Designing a nanobody against a bacterial addiction module antidote protein

The surface that the binder covers on this target, a bacterial addiction module antidote protein, is mostly helical and lies in the first half of the chain. It mixes aromatic and aliphatic side chains with several acidic ones. Every structure and outcome described here reflects a computed view of the interface, and none comes from an experiment.

The target sequence is: MKHMTDYESDLHEWLKSPKNAAAYLNAVLEEGDKSAMLLALREVAQANGGMAAIAERSHVKRESLYQMLSKRGNPELTSLFNVLHGMGLTITIQPMQKVEA

The starting nanobody (VHH) is: EVQLVESGGGLVQPGGSLRLSCAASGFTLEVYALYWVRQAPGKGLEWVSEIDPFSDRTKYPQSVRGRFTISRDNAKNTLYLQMNSLRPEDTAVYYCAKHRRPGRSGSGDFGSIVRGQGTLVTVSS

Predicted complex (target, then binder):
């Protein structure tokens, strides 16, 4: 059994759940690293139909989606919203941990 | 910030049982792979269990399989290690740990985890 060496397959399966995908993206977003967030978005896209399917649902060109989610990408805010909506996700704003809601 | 605080260690006779607890704060427990690792006196770190994010999948090396059980209570932000049939070679400082990155796993790279201060388990006749 390949539990320790099967990491990529475990991550892929785990991200197929919309609840898991949202929790993952929120955790990555809290880290504040843009490149990590873009990578996480690519991972969610791959688990949820692939980049081509997400590009279609997000109303962006496939090449543009690859470029905006690349390590050096810098998507415009509207493009980010469209991509998230194409994944069936949305953004909510929460106070930082030290300020209770 | 990220904190992991282990408790429940102590002196126990061979064949006995202990349950270790790890109070976690500063991160969302369910999105990280979580681990117990141990360090026997004069030895390096040894991986002893992993629980994957958002799943019940657990992993153990042969040295503890069938005797140790990792579990997680997301509502209490607590990780546990149930240790049964303890042996003298289980004597070590036990550390609770998390993977540095959300959704990642892999217990062979100790540079990729953040661990707590540890709790001492001594198994002695």
């Amino acid at each position: 059994m390949k539990h320790m060496t099967d990491y990529e397959s475990d991550l892929h399966e785990w991200l197929k759940s919309p609840k898991n995908a949202a929790a993952y993206l929120n955790a990555v977003l809290e880290e504040g690293d843009k490149s990590a967030m873009l990578l996480a978005l690519r991972e969610v896209a791959q688990a949820n139909g692939g980049m081509a399917a997400i590009a279609e649902r997000s109303h962006v060109k496939r090449e543009s989606l690859y470029q905006m989610l690349s390590k050096r990408g810098n998507p415009e805010l509207t493009s980010l919203f469209n991509v998230l909506h194409g994944m069936g996700l949305t953004i909510t704003i929460q106070p930082m941990q030290k300020v209770e809601a | 910030e990220v904190q992991l605080v282990e408790s429940g260690g102590g002196l126990v006779q061979p064949g006995g049982s202990l349950r270790l607890s790890c109070a976690a704060s500063g991160f969302t427990l369910e999105v990280y792979a979580l681990y117990w690792v141990r360090q026997a006196p004069g030895k390096g770190l040894e991986w002893v269990s992993e629980i994957d994010p958002f799943s019940d999948r657990t992993k153990y090396p042969q040295s503890v399989r069938g005797r140790f059980t990792i579990s997680r209570d997301n509502a209490k932000n607590t990780l546990y290690l149930q240790m049964n049939s303890l042996r003298p070679e289980d004597t070590a400082v036990y550390y609770c740990a998390k993977h540095r990155r959300p959704g990642r796993s892999g217990s062979g790279d100790f540079g990729s985890i953040v661990r707590g201060q540890g709790t001492l388990v001594t198994v002695s006749s």

Residues are numbered sequentially along each chain, without an antibody numbering scheme, and the nanobody's binding loops are called CDR1, CDR2 and CDR3. Each mutant is made from the best design so far, called the reference, and compared with it. The first reference is the starting nanobody, which cannot be placed on the target with confidence.

If Gly103 in the binder's CDR3 is changed to Tyr, the reference is predicted to remain the better binder. The mutation puts a large ring where there was no side chain and restricts the backbone. Neither design docks reliably, however, so no particular contact can be blamed.

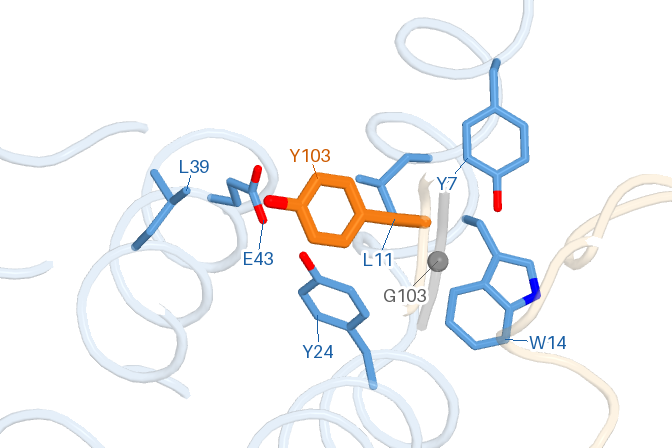
Binder Gly103 to Tyr, with the old residue in gray, the new one in orange, and target Tyr7, Leu11, Trp14, Tyr24, Leu39 and Glu43 in blue. Only one of the repeated predictions is pictured each time, with dashes for its possible hydrogen bonds; some don't hold up in repeat predictions, and the text doesn't count them.

Changing Phe54 to Ile, in CDR2, lowers the predicted affinity. The side chain stays hydrophobic but trades a flat ring for a smaller, branched shape. The binding geometry is still too uncertain to show why that matters.

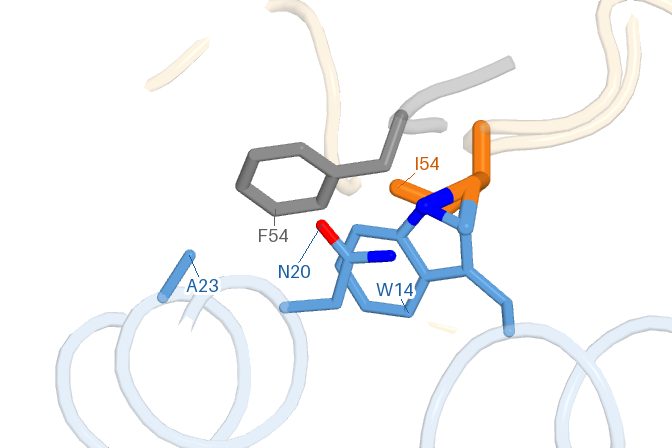
Binder Phe54 to Ile, beside target Trp14, Asn20 and Ala23.

The Phe54 to Tyr mutant is likely to bind less avidly than the reference. It keeps the ring and adds only a hydroxyl, a group that can be costly to bury without a partner. With no dependable model of the complex, that explanation is conjecture.

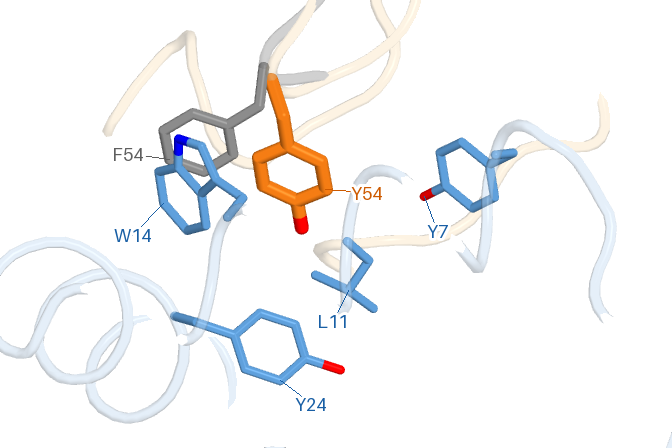
Binder Phe54 to Tyr near target Tyr7, Leu11, Trp14 and Tyr24, with the old binder laid onto the new pose.

With Lys59 to His in CDR2, the binder is expected to bind about as tightly as before. A long, positive side chain gives way to a mostly neutral ring, and the placement stays unresolved. Lys59 is retained.

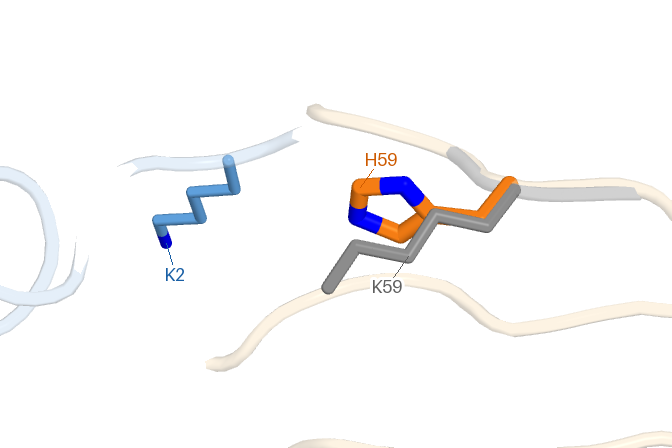
Binder Lys59 to His near target Lys2, with the old binder superimposed on the new pose.

When Phe54 to Arg is combined with Arg104 to Lys in CDR3, predicted binding goes down. The first mutation introduces a charge, while the second preserves one. The first is the more drastic chemically, but their effects cannot be separated and there are no trustworthy contacts to consult.

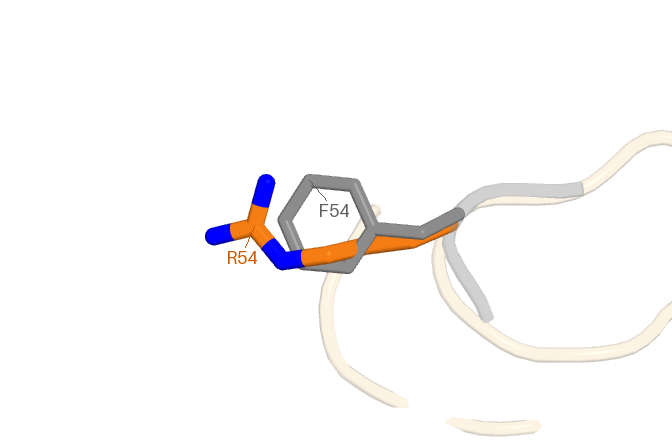
Binder Phe54 to Arg, with the old binder laid onto the new pose and no target residue close enough to draw.

If Arg57 to Leu in CDR2 and Pro102 to Met in CDR3 are made together, the reference is expected to keep its advantage. The pair removes a positive charge from one loop and a backbone constraint from the other. The binder still finds no definite position, leaving the loss unexplained.

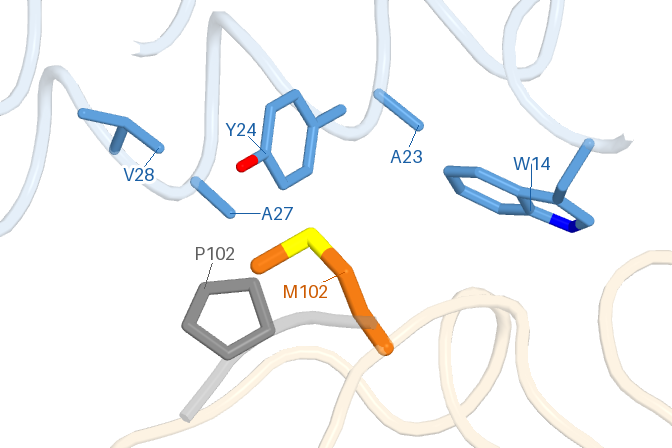
Binder Pro102 to Met, among target Trp14, Ala23, Tyr24, Ala27 and Val28.

The mutation Asp52 to Asn modifies CDR2, and the computed affinity rises. The nanobody can now be placed on the target, although Asn52 itself makes no consistent contact at this stage. An amide has nearly the shape of a carboxylate without its charge, and this position lies near target Asp10, so relief of repulsion is a plausible reason. This mutant becomes the reference.

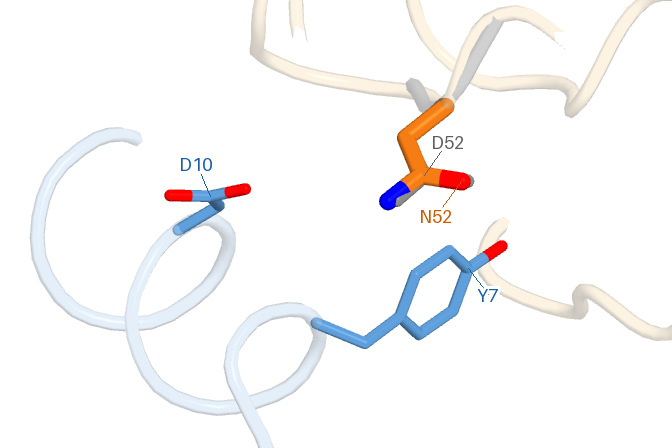
Binder Asp52 to Asn near target Tyr7 and Asp10, with the old binder laid onto the new pose.

The Pro102 to Ala mutant is predicted to bind more avidly than this new reference. Proline rests against target Ala27, Val28 and Glu31, whereas alanine sits against target Tyr24 and forms a backbone hydrogen bond to Glu31. Elsewhere, binder Tyr32 gains a hydrogen bond to target Glu31, and binder Arg101 settles against target Asp33. Removing the proline ring frees a backbone NH and loosens the loop, which probably lets CDR3 fit the end of this helix better. Ala102 is carried forward with Asn52.

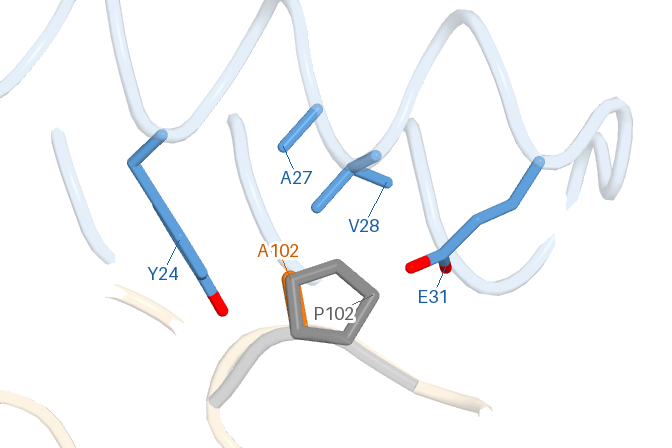
Binder Pro102 to Ala, beside target Tyr24, Ala27, Val28 and Glu31.

With Arg101 to Thr in CDR3, the binder is expected to bind less tightly. Arginine lies against Asp33, in a target loop, and forms a salt bridge with it. Threonine only grazes target Glu31. It seems to lack both the reach and the positive charge that suit this acidic patch, and Arg101 stays.

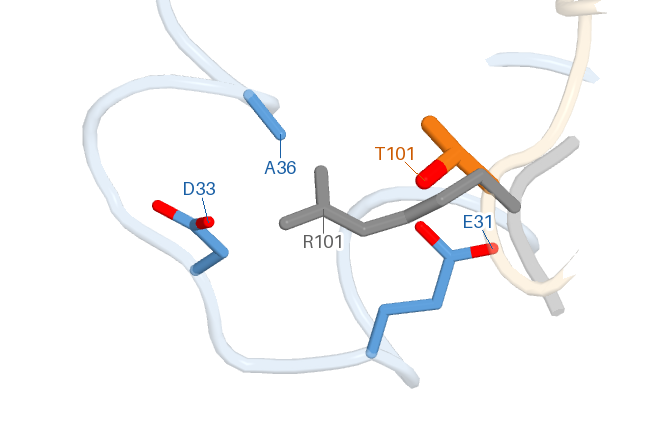
Binder Arg101 to Thr, with target Glu31, Asp33 and Ala36.

When Phe54 to Gln accompanies Gly103 to Val, predicted binding drops sharply. In the reference, Phe54 nestles among target Asp10, Leu11, Trp14 and Tyr24, and the Gly103 backbone hydrogen bonds to target Tyr7. The mutant no longer docks reliably. A polar amide may be a poor match for that largely hydrophobic patch, and a branched valine may distort CDR3, but either mutation or both could be responsible.

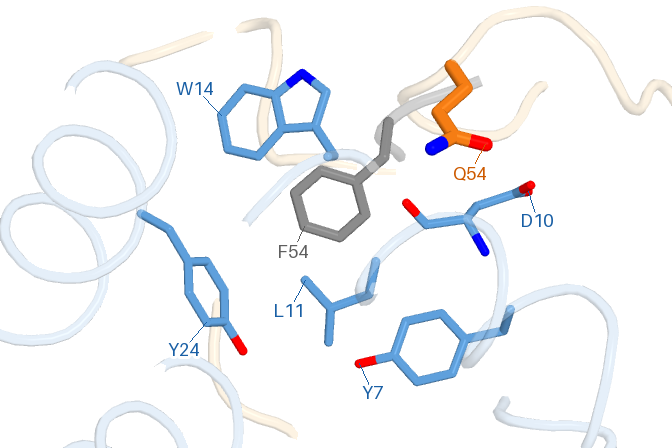
Binder Phe54 to Gln, laid onto the earlier design's pose, with target Tyr7, Asp10, Leu11, Trp14 and Tyr24.

If Lys59 is changed to Tyr, the mutant is predicted to match the reference. Lysine has no lasting contact with the target, while tyrosine leans on target His3. This added contact near the start of the target chain apparently contributes little, and the mutation is not kept.

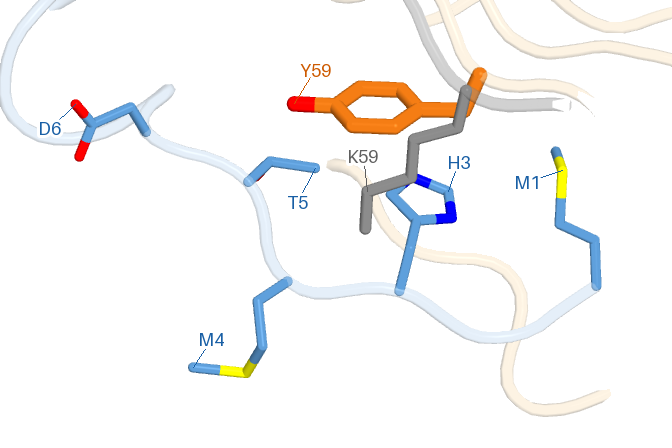
Binder Lys59 to Tyr, near target Met1, His3, Met4, Thr5 and Asp6.

Changing Gly108 to His in CDR3 leaves the modelled affinity steady. Neither residue engages the target consistently, which suggests that the ring has room but nothing useful to touch. The reference is unchanged.

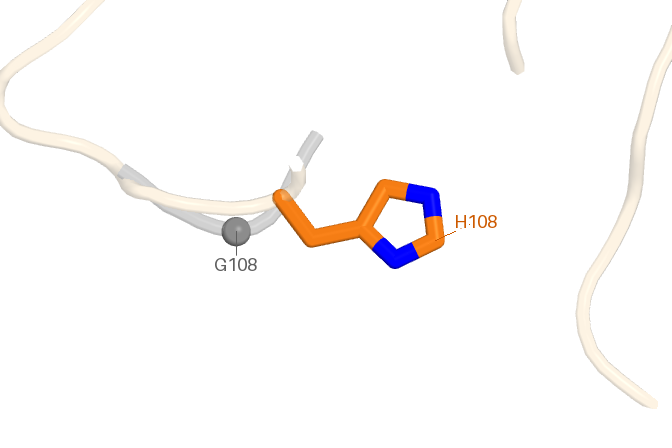
Binder Gly108 to His, with no target residue near enough to be shown.

The Phe54 to Met mutant is expected to bind about as well as the reference. Methionine keeps the contacts with target Leu11, Trp14 and Tyr24, giving up the one with Asp10. A flexible hydrophobic chain can apparently stand in for the ring, so aromaticity does not seem essential. With no advantage to the exchange, Phe54 remains.

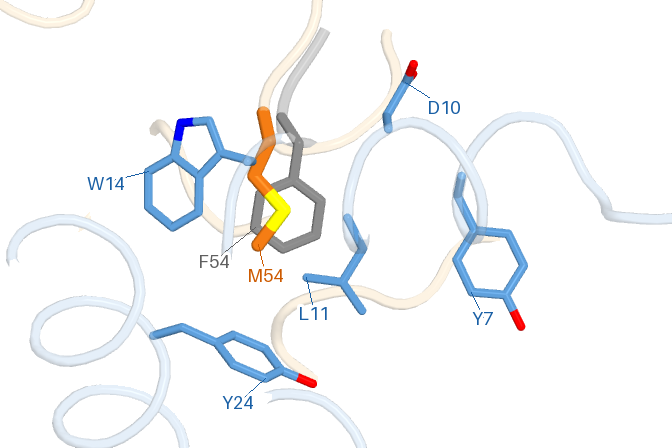
Binder Phe54 to Met, among target Tyr7, Asp10, Leu11, Trp14 and Tyr24.

With Arg100 to Lys in CDR3, the binder is predicted to hold on just as tightly. Both residues are positive, and both merely brush target Glu31. Binder Phe54 picks up a contact with target Tyr7 without evident benefit, and Arg100 is retained.

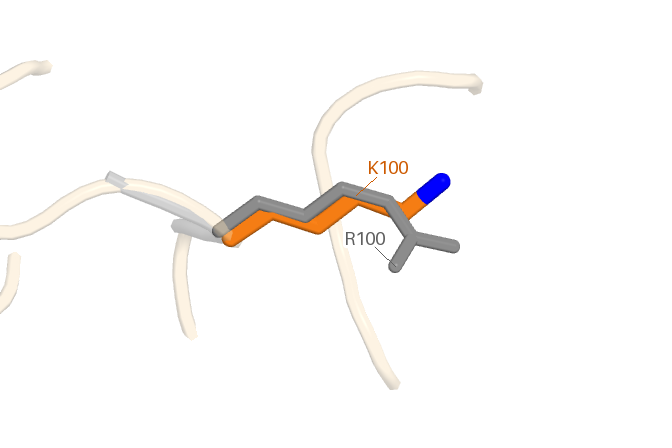
Binder Arg100 to Lys, with no target residue within drawing range.

When Tyr32 to Phe in CDR1 is paired with Phe54 to Glu, computed binding falls steeply. The mutant has no dependable placement. Phenylalanine lacks the hydroxyl with which Tyr32 can hydrogen bond to target Glu31. Glutamate, meanwhile, would bring a negative charge beside target Asp10 and against the nonpolar Leu11 and Trp14. That looks like the harsher mismatch, although the double mutant cannot establish it.

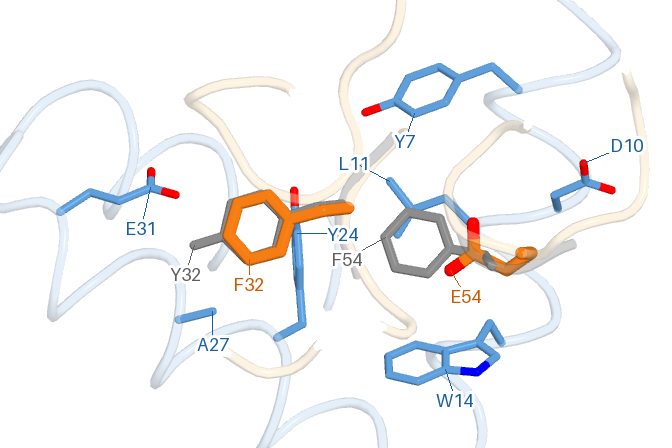
Binder Phe54 to Glu and Tyr32 to Phe, laid onto the earlier design's pose, with target Tyr7, Asp10, Leu11, Trp14, Tyr24, Ala27 and Glu31.

If Ser105 in CDR3 is changed to Phe, mutant and reference are expected to bind about equally. Serine has no regular partner, whereas phenylalanine lies against target Tyr7. At the same time, binder Tyr32 loses its hydrogen bond to target Glu31, and binder Arg101 loses its packing against target Asp33. The gain and losses may cancel, and Ser105 stays.

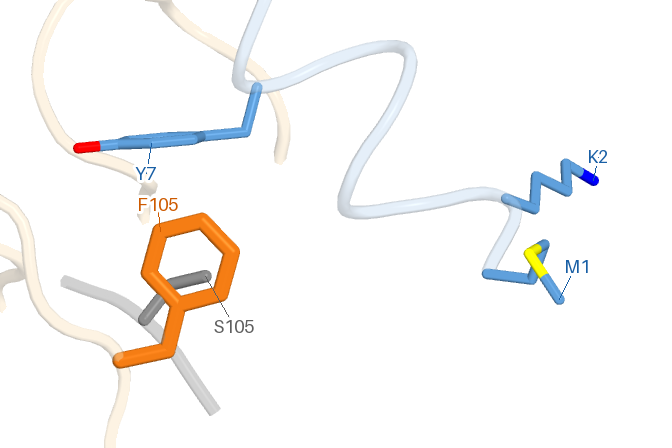
Binder Ser105 to Phe, near target Met1, Lys2 and Tyr7.

The mutations Tyr32 to Ile and Arg101 to Asn are made together, and predicted affinity falls a long way. Isoleucine cannot reproduce the tyrosine's hydrogen bond to target Glu31, and asparagine cannot form the salt bridge to target Asp33. The docking becomes uncertain, perhaps because two holds on the same acidic patch disappear at once. The share due to position 32 is unknown.

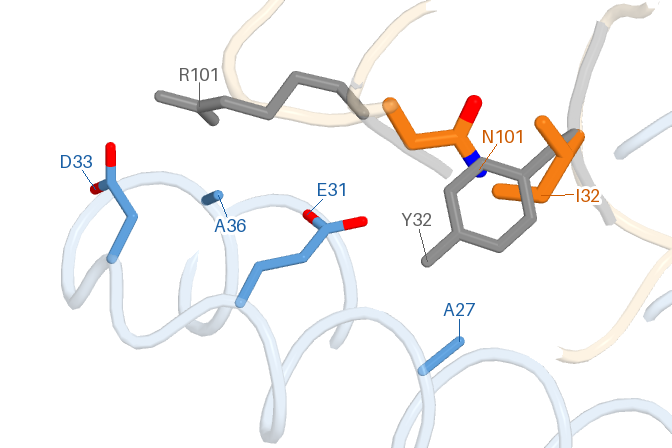
Binder Arg101 to Asn and Tyr32 to Ile, laid onto the earlier design's pose, with target Ala27, Glu31, Asp33 and Ala36.

The mutant carrying Phe54 to Trp and Gly103 to Ile is predicted to bind far less avidly than the reference. It too lacks a reliable position on the target. Tryptophan may be too large for the space that phenylalanine fills beside target Leu11 and Trp14, and isoleucine may disturb the backbone hydrogen bond to target Tyr7. Every mutant that replaces Gly103 has fared worse, but only the tyrosine was tested alone.

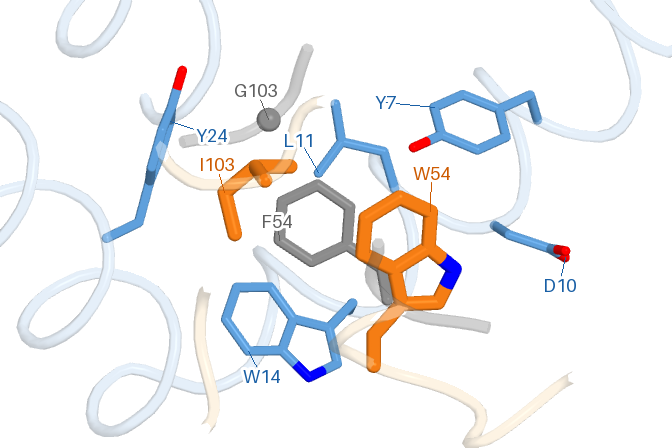
Binder Phe54 to Trp and Gly103 to Ile, with target Tyr7, Asp10, Leu11, Trp14 and Tyr24.

With Ser55 to Thr in CDR2 and Gly106 to Arg in CDR3, the binder is expected to bind much more tightly. Serine both touches and hydrogen bonds to target Asp10, while threonine keeps only the packing. Position 106 has no persistent contact before or after. Around them the interface shifts: binder Val31 meets target Tyr24, binder Ala33 meets target Tyr7, and binder Glu50 hydrogen bonds to that same Tyr7. In exchange, binder Phe54 leaves target Tyr24, and binder Arg57 leaves target Asp6 and Asp10.

The mutated residues' own contacts do not explain so large a gain. Threonine's extra methyl may help reseat CDR2, and arginine may alter the shape of CDR3 or attract the acidic surface from a distance. Neither can be credited alone, and both are kept.

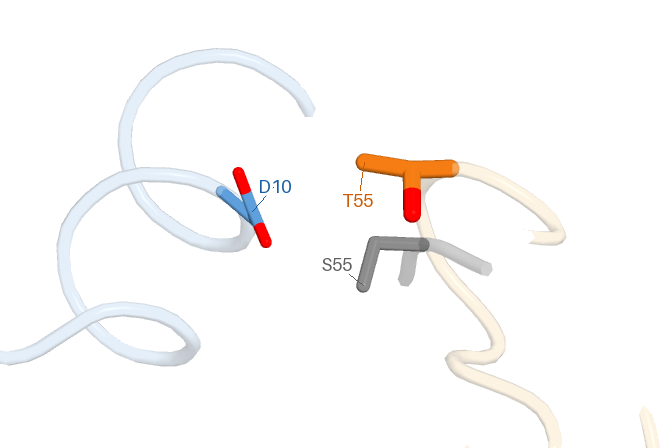
Binder Ser55 to Thr, beside target Asp10.

The best design overall thus carries Asp52 to Asn, Ser55 to Thr, Pro102 to Ala and Gly106 to Arg. It is predicted to bind far better than the starting nanobody, and its interface is modelled with confidence.

Its sequence is: EVQLVESGGGLVQPGGSLRLSCAASGFTLEVYALYWVRQAPGKGLEWVSEINPFTDRTKYPQSVRGRFTISRDNAKNTLYLQMNSLRPEDTAVYYCAKHRRAGRSRSGDFGSIVRGQGTLVTVSS

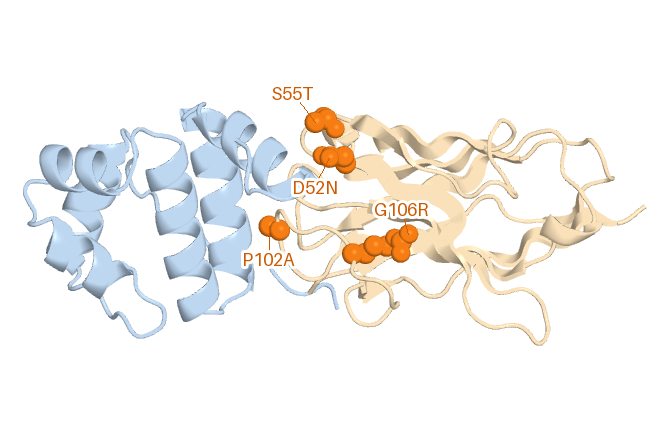
The whole final complex, with the target in pale blue, the binder in pale orange and the side chains that differ from the start as orange spheres.

Against this target, the predictions favor a binder that covers the hydrophobic patch and complements the acidic residues around it. Binder position 54 rests on target Tyr7, Asp10, Leu11 and Trp14 and is best served by phenylalanine, with methionine comparable where tested. Binder Val31 extends the nonpolar cover over target Trp14, Ala23 and Tyr24, while binder Ala33, Pro53 and Ser105 surround target Tyr7 and Glu50 hydrogen bonds to it. Beside target Asp10, neutral polar residues are favored: in the final model binder Asn52 hydrogen bonds to it and Thr55 lies against it.

On the acidic side, the predictions favor a long, positive residue at binder position 101, where arginine ends up bridging target Glu31 and Asp33. Binder Tyr32 and the backbone of Ala102 add hydrogen bonds to Glu31, and binder Arg104 pairs with target Glu43. They argue against aspartate at binder position 52, proline at 102, a short neutral residue at 101, and isoleucine or tyrosine at 54. Less certainly, since the evidence comes mostly from double mutants, they also discourage charged, polar or oversized residues at 54 and bulky replacements for Gly103.